Mutations in a minibinder against 4-hydroxybenzoyl-CoA thioesterase

The target is 4-hydroxybenzoyl-CoA thioesterase from Alphaproteobacteria: MSIFTRDQSVTFGDCDPAGIVYYPNYYRWMDGTFHEYLRAVSSGHSGVCAQLGARGLGLMESKLAFRSPAVDGTVLRYAIEGITWANKSFDITYTAHDGDRLVLEGMERRGIFIEKDGRLRAGETAPLRALLGL

The starting design is a 90-residue minibinder: GFLERQGRVGSAEFLQDHADAVMREIDFPIVLTIKVDRKKNEIALIVVPYADDADDEDFEPVELPGYDAAAVTTEKDGVTTVRARIRRRR

In silico complex, binder last:
């Protein structure tokens, strides 16, 4: 059962000359799905960072596996499938589908970046987990 | 394949798109590593805060509107790796 879904319409401008989605747009949409989730369940990126004293919920790593292309006129259902919590990072897993057709599998590893003694460091994730009700 | 049909990996435009997406969320300089695996149709991004010197990196300046950037691209076993130092231009 996915935690969150949203629809993303693919338009002509999202596609390359061959008529399939220019792949960086898939990354942008995946990242956007996380931020829409934060707005839906809390106060969005800026509000969450303010509550946690964080400089950002910054990306540490991501991976995208492209299973099939999408074209102009496709409506992609992006889903957050789960969040796995470590002490100083959290992993978000994603899918995107055109109906029943799997288009993309993705993951992001993120941290809660705080400034301490002039240095940027990853903080503990438990306060964020509690804030999201997870 | 799928990714190979989409133009030149390692171009300034390629780097611009990824830098814009990543830097929207943060206000500090980074080293961004982009790995494109054309055999698996996979992309990986690794983001590290840029803390100090580039002791043995062969970065070359890259024109990237909005940023002071330098990058190096390598190719091994069907994987293209772009490493870039990116700082928001004052």

The site combines a target strand with neighbouring helices and loops. The binder's second strand runs along that strand, with binder Asn41, Ile43, Leu45 and Val47 making backbone hydrogen bonds to target Phe66, Leu64, Ser62 and Met60, respectively. The binder's first helix meets target Tyr22, Tyr23, Pro24 and His35, while its loops reach target Pro69, Phe113 and Leu120. Every structure here, and every gain, loss or tie, is estimated by computation rather than measured.

Where does the Glu57→Asp design land relative to the starting design? It is predicted to be on par. Neither acidic side chain makes a lasting target contact from this loop. A salt bridge appears elsewhere, between binder Arg24 and target Asp31, but the start remains the best design so far.

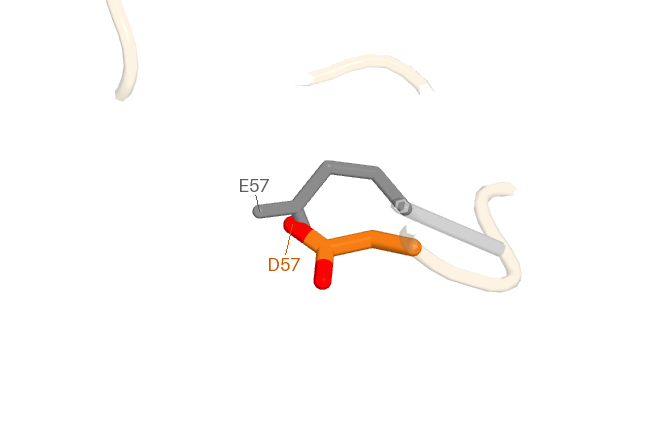
Glu57→Asp is shown with the old side chain gray and the new one orange; target residues, blue in the close-ups, are too distant to appear here. Dashes in these pictures mark polar contacts in a single prediction; only those that persist from model to model count as bonds in the text.

Is predicted binding preserved, improved, or reduced following Leu45→Val? It is preserved. The shorter side chain on the second strand loses contact with target Tyr27, while the backbone bond to target Ser62 survives. Leucine's extra reach seems dispensable here, but a tie is not carried forward, so Leu45 stays.

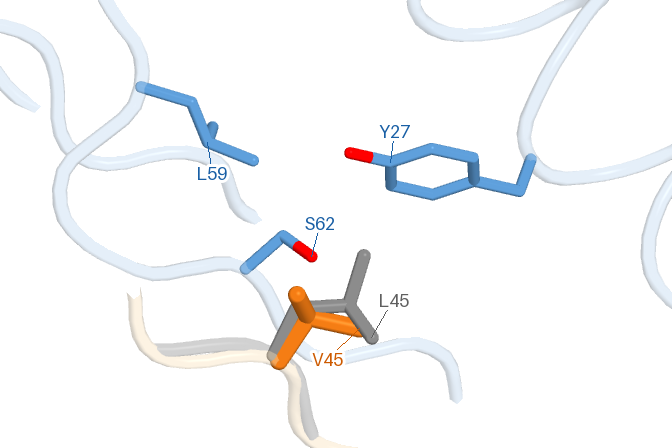
Leu45→Val is shown with target Tyr27, Leu59 and Ser62.

Is the Val47→Phe design expected to bind worse than the best design so far? No, it is equivalent. The ring keeps this strand position against target Leu59 and Met60 and also reaches target Glu61. Elsewhere, binder Ala44 gains a contact and binder Glu25 loses its salt bridge to target Arg110, so gains and losses may cancel.

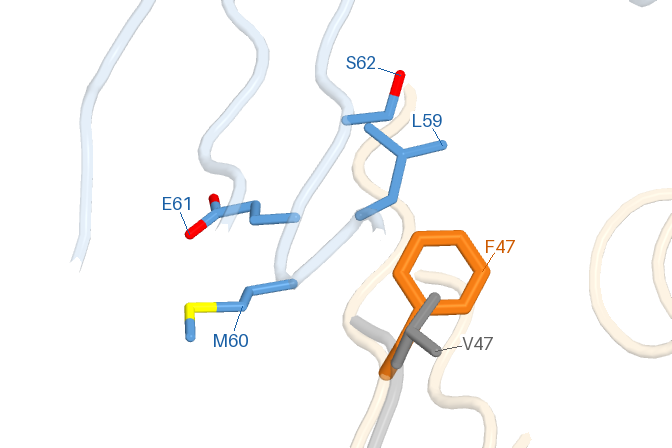
Val47→Phe is shown with target Leu59, Met60, Glu61 and Ser62.

Where does Ile43→Ala land relative to the best design so far? Above it in the predictions, and the mutation is carried forward. Like isoleucine, alanine on this strand touches target Tyr23 and Phe66 and keeps the backbone bond to target Leu64. Target Tyr23 loses its packing against binder Gln6 but gains a hydrogen bond from binder His18. A plausible reading is that space beside the aromatic rings is tight, and a methyl group lets the surrounding interface settle better.

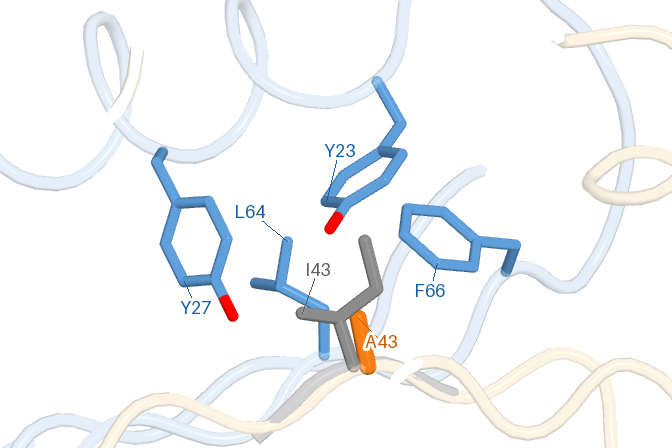
Ile43→Ala is shown with target Tyr23, Tyr27, Leu64 and Phe66.

Does Glu42→His preserve, improve, or reduce modelled binding? It preserves it. Both side chains rest against target Ala65 from the second strand. A methyl group offers no partner for a charge or a hydrogen bond, which may explain the indifference.

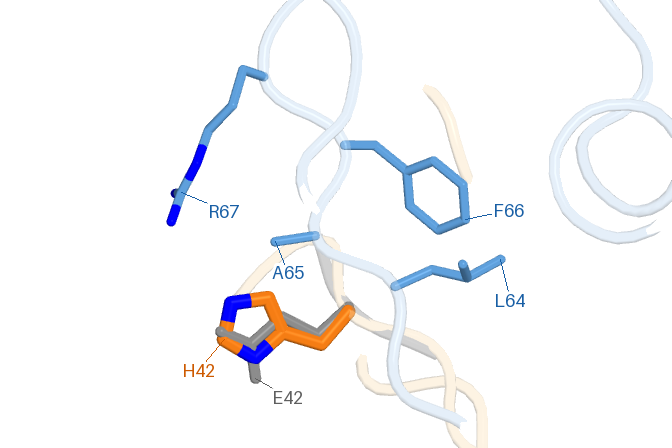
Glu42→His is shown with target Leu64, Ala65, Phe66 and Arg67.

Is the Val47→Gly design predicted to bind worse than the best design so far? Yes, far worse. The backbone bond to target Met60 remains, but valine's packing against target Leu59 and Met60 is gone. Since phenylalanine is tolerated, the likely need is for a nonpolar side chain to cover this surface. Glycine's flexibility may also weaken the strand.

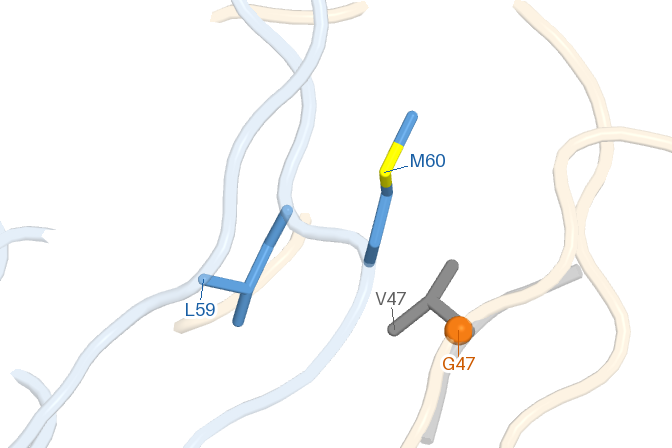
Val47→Gly is shown with target Leu59 and Met60.

Where does Tyr50→Asn rank against the best design so far? It is computed to rank above it, and Asn50 is kept alongside Ala43. Tyrosine has no persistent target contact from this loop, whereas asparagine lies against target Arg119 and Leu120 and hydrogen-bonds to the latter's backbone. The short amide appears well sized to anchor the loop. Binder Ile26 also gains contact with target Phe113 and Leu120, although binder Asp27 loses its salt bridge to target Arg55.

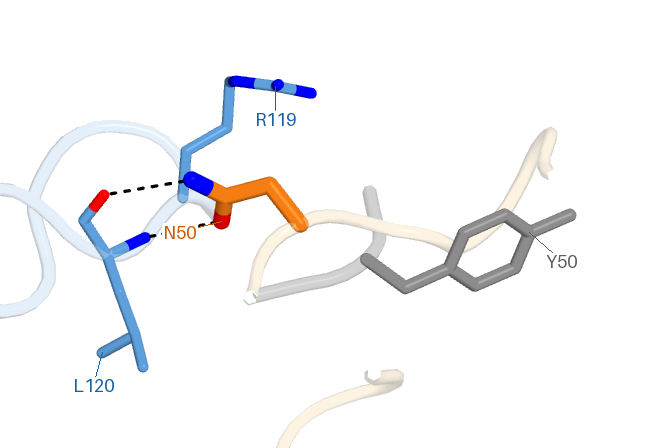
Tyr50→Asn is shown with target Arg119 and Leu120.

Is expected binding preserved, improved, or reduced after Phe28→Ala? It is preserved. In the best design so far, this loop's phenylalanine touches target Arg55, Glu115, Arg119 and Leu120, and alanine retains only the leucine. The lost partners are flexible, charged residues, against which an aromatic ring may contribute little.

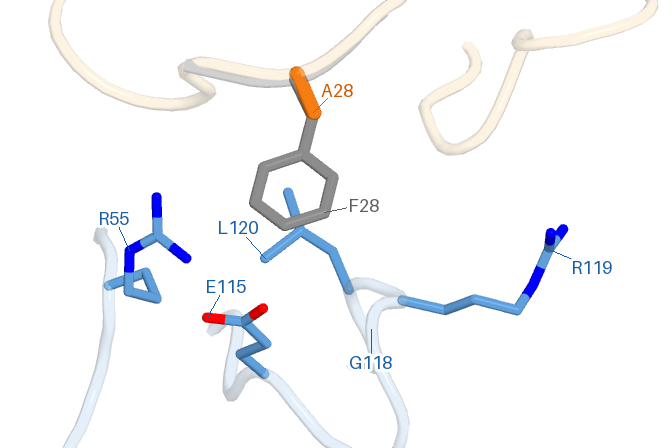
Phe28→Ala is shown with target Arg55, Glu115, Arg119 and Leu120.

Is the Ala21→Leu design worse in predicted binding than the best design so far? No, it is better, and Leu21 joins the retained mutations. Alanine on the first helix has no stable hold on the target, but leucine reaches target Tyr27, Asp31 and Leu59. It probably fills a partly nonpolar gap between the target's helix and strand. The backbone of binder Ala44 also gains a hydrogen bond to target Tyr27.

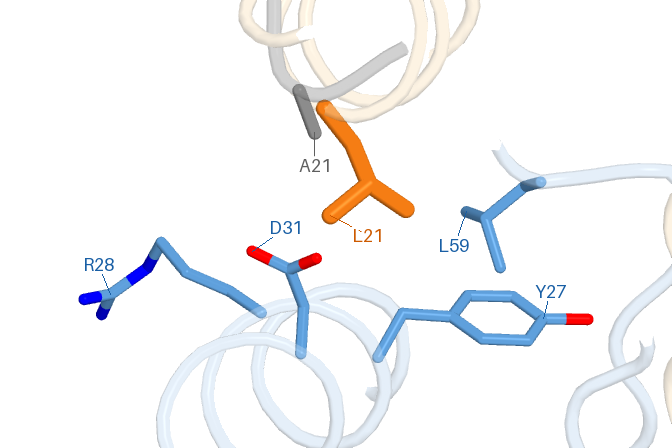
Ala21→Leu is shown with target Tyr27, Arg28, Asp31 and Leu59.

Where does Glu4→Arg fall relative to the best design so far? The prediction puts them level. Neither residue engages the target consistently from this early loop, so the reversed charge apparently has little to act on.

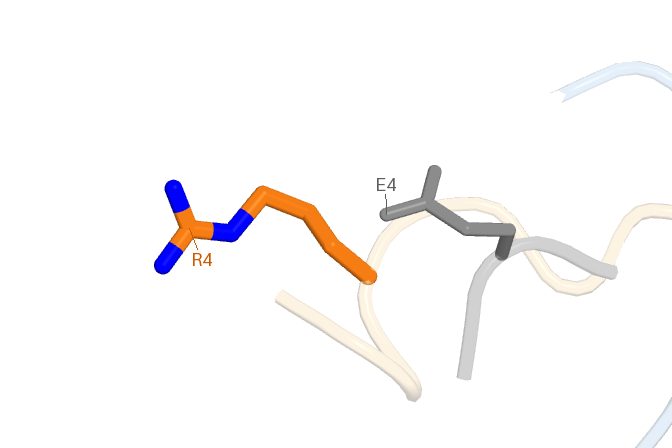
Glu4→Arg is shown with the old binder laid onto the new pose and no target residue near enough to draw.

Does Asn41→Met leave computed binding preserved, improved, or reduced? Preserved. Methionine keeps the strand's backbone bond to target Phe66 and adds packing against that residue. Although methionine generally suits aromatic neighbours, the added contact brings no clear benefit, suggesting that the backbone does the main work here.

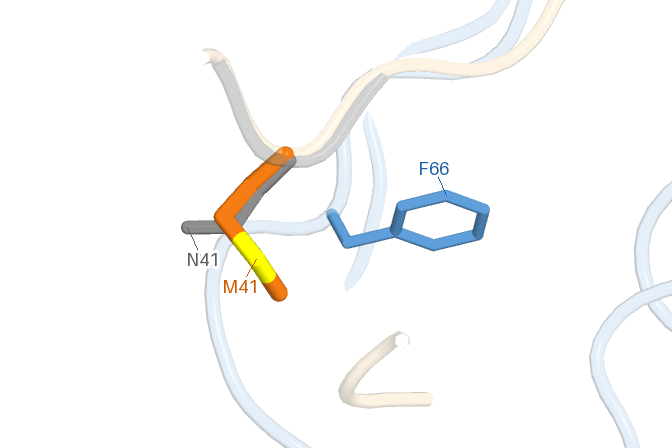
Asn41→Met is shown with target Phe66.

Is the Phe14→Trp design expected to bind less well than the best design so far? No, about equally well. Phenylalanine on the first helix sits against target Tyr23 and Pro24. Tryptophan instead touches target Tyr22 and Tyr23 and hydrogen-bonds to the latter, which looks like an even exchange.

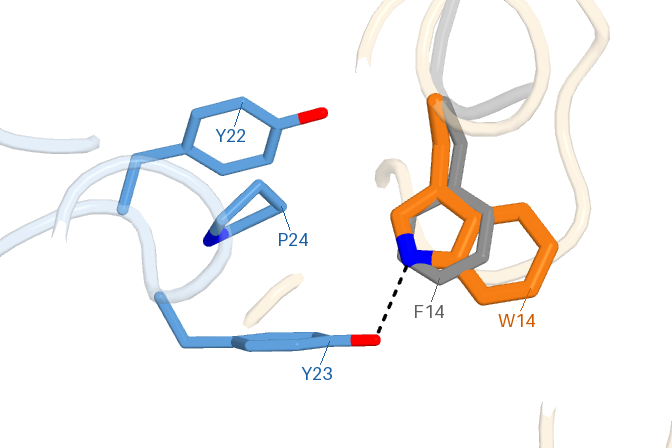
Phe14→Trp is shown with target Tyr22, Tyr23 and Pro24.

Where does Val47→Met stand relative to the best design so far? On par, by the prediction. Methionine keeps the backbone bond but trades packing against target Leu59 and Met60 for target Phe113. Taken with the phenylalanine and glycine results, this suggests that the position needs hydrophobic contact but can find it in several ways.

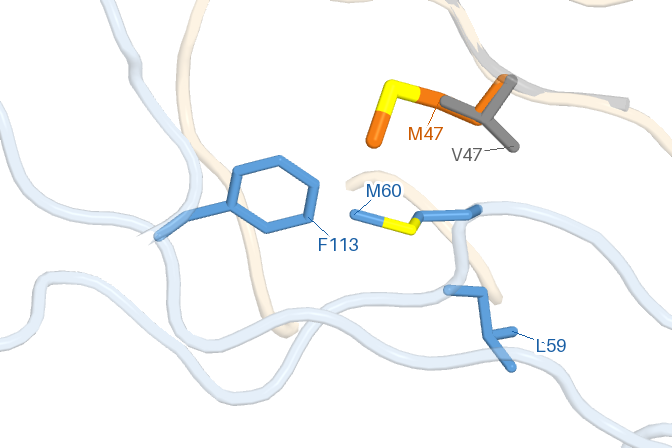
Val47→Met is shown with target Leu59, Met60 and Phe113.

Is predicted binding preserved, improved, or reduced following Ala43→Gln? It is greatly reduced. Glutamine hydrogen-bonds to target Tyr23 and contacts target Tyr27, but gives up alanine's contact with target Phe66. Target Tyr27 also loses its interactions with binder His18 and Ala44, and target Tyr23 loses binder Val36. The long polar side chain seems to displace its neighbours at a cost that new hydrogen bonds cannot repay. Crowding would also explain why isoleucine ranks below alanine.

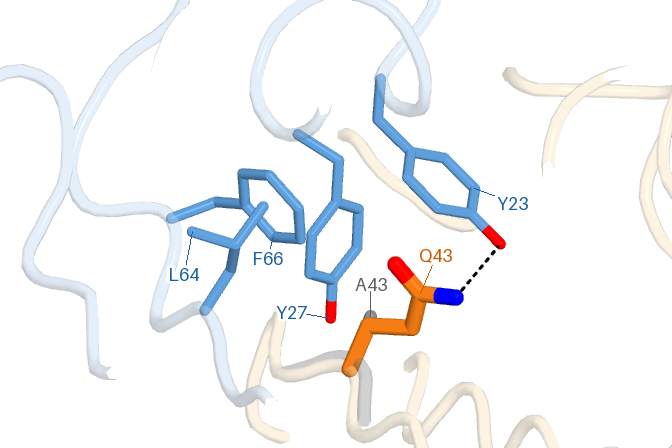
Ala43→Gln is shown with target Tyr23, Tyr27, Leu64 and Phe66.

Is the Ala44→Asp design modelled as a weaker binder than the best design so far? No, it is equivalent. This strand residue keeps its backbone bond to target Tyr27 and now touches target Glu61 and Lys63. Repulsion from the nearby glutamate may offset the added packing.

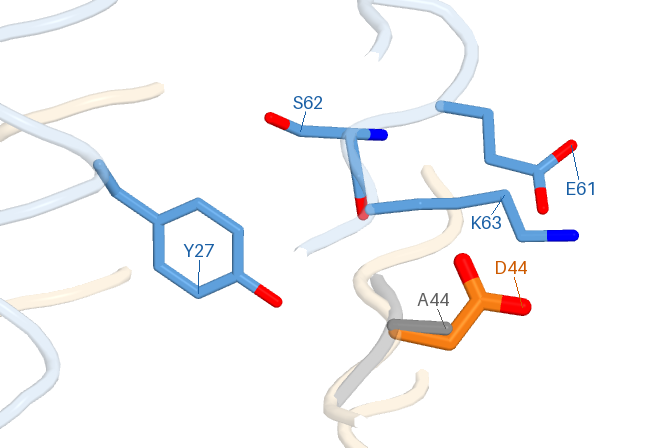
Ala44→Asp is shown with target Tyr27, Glu61, Ser62 and Lys63.

Where does Phe14→Ala land relative to the best design so far? They are predicted to be level. The ring's packing against target Tyr23 and Pro24 disappears, and a backbone hydrogen bond to target Tyr22 forms. Binder Gln6 and His18 gain contacts, perhaps compensating for this and other losses. With tryptophan also neutral, size seems to matter little here.

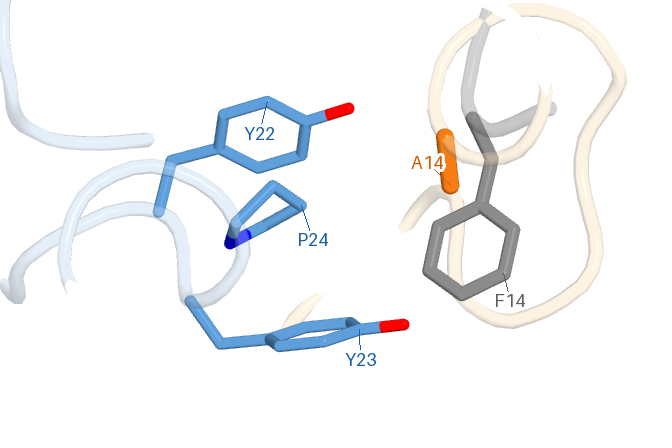
Phe14→Ala is shown with target Tyr22, Tyr23 and Pro24.

The best design overall carries Ile43→Ala, Tyr50→Asn and Ala21→Leu. It ranks far above the start in the predictions, and its interface is modelled with confidence. Its sequence is: GFLERQGRVGSAEFLQDHADLVMREIDFPIVLTIKVDRKKNEAALIVVPNADDADDEDFEPVELPGYDAAAVTTEKDGVTTVRARIRRRR

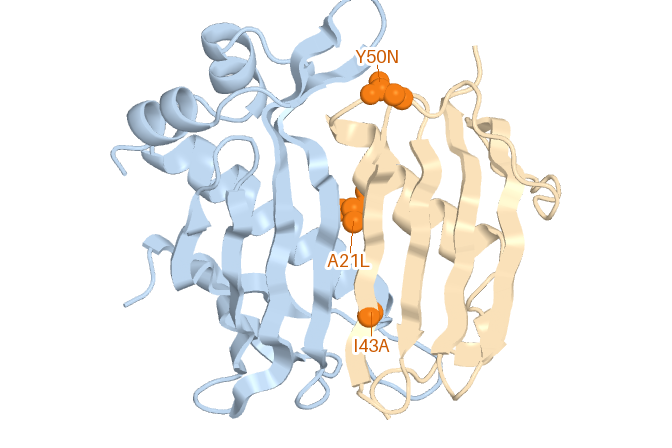
The final complex is shown with the target pale blue, the binder pale orange and the side chains that differ from the start as orange spheres.

Against this target, the predictions favor a binder strand paired through the backbones of positions 41, 43, 45 and 47 with the target strand from Met60 to Phe66. Binder position 43 does best with a small side chain beside target Tyr23 and Phe66, and position 47 needs a hydrophobic one, with valine, phenylalanine and methionine all serving. Beyond the strand, the predictions favor leucine at binder position 21, reaching target Tyr27 and Leu59, and asparagine at position 50, bonding to the backbone of target Leu120.

Binder positions 14, 28, 41, 42, 44 and 45 touch the target but tolerate the individual mutations tried, so an extra contact is no guarantee of a gain. The changes to avoid, by these predictions, are stripping the side chain from position 47 and crowding position 43, especially with a long polar residue such as glutamine.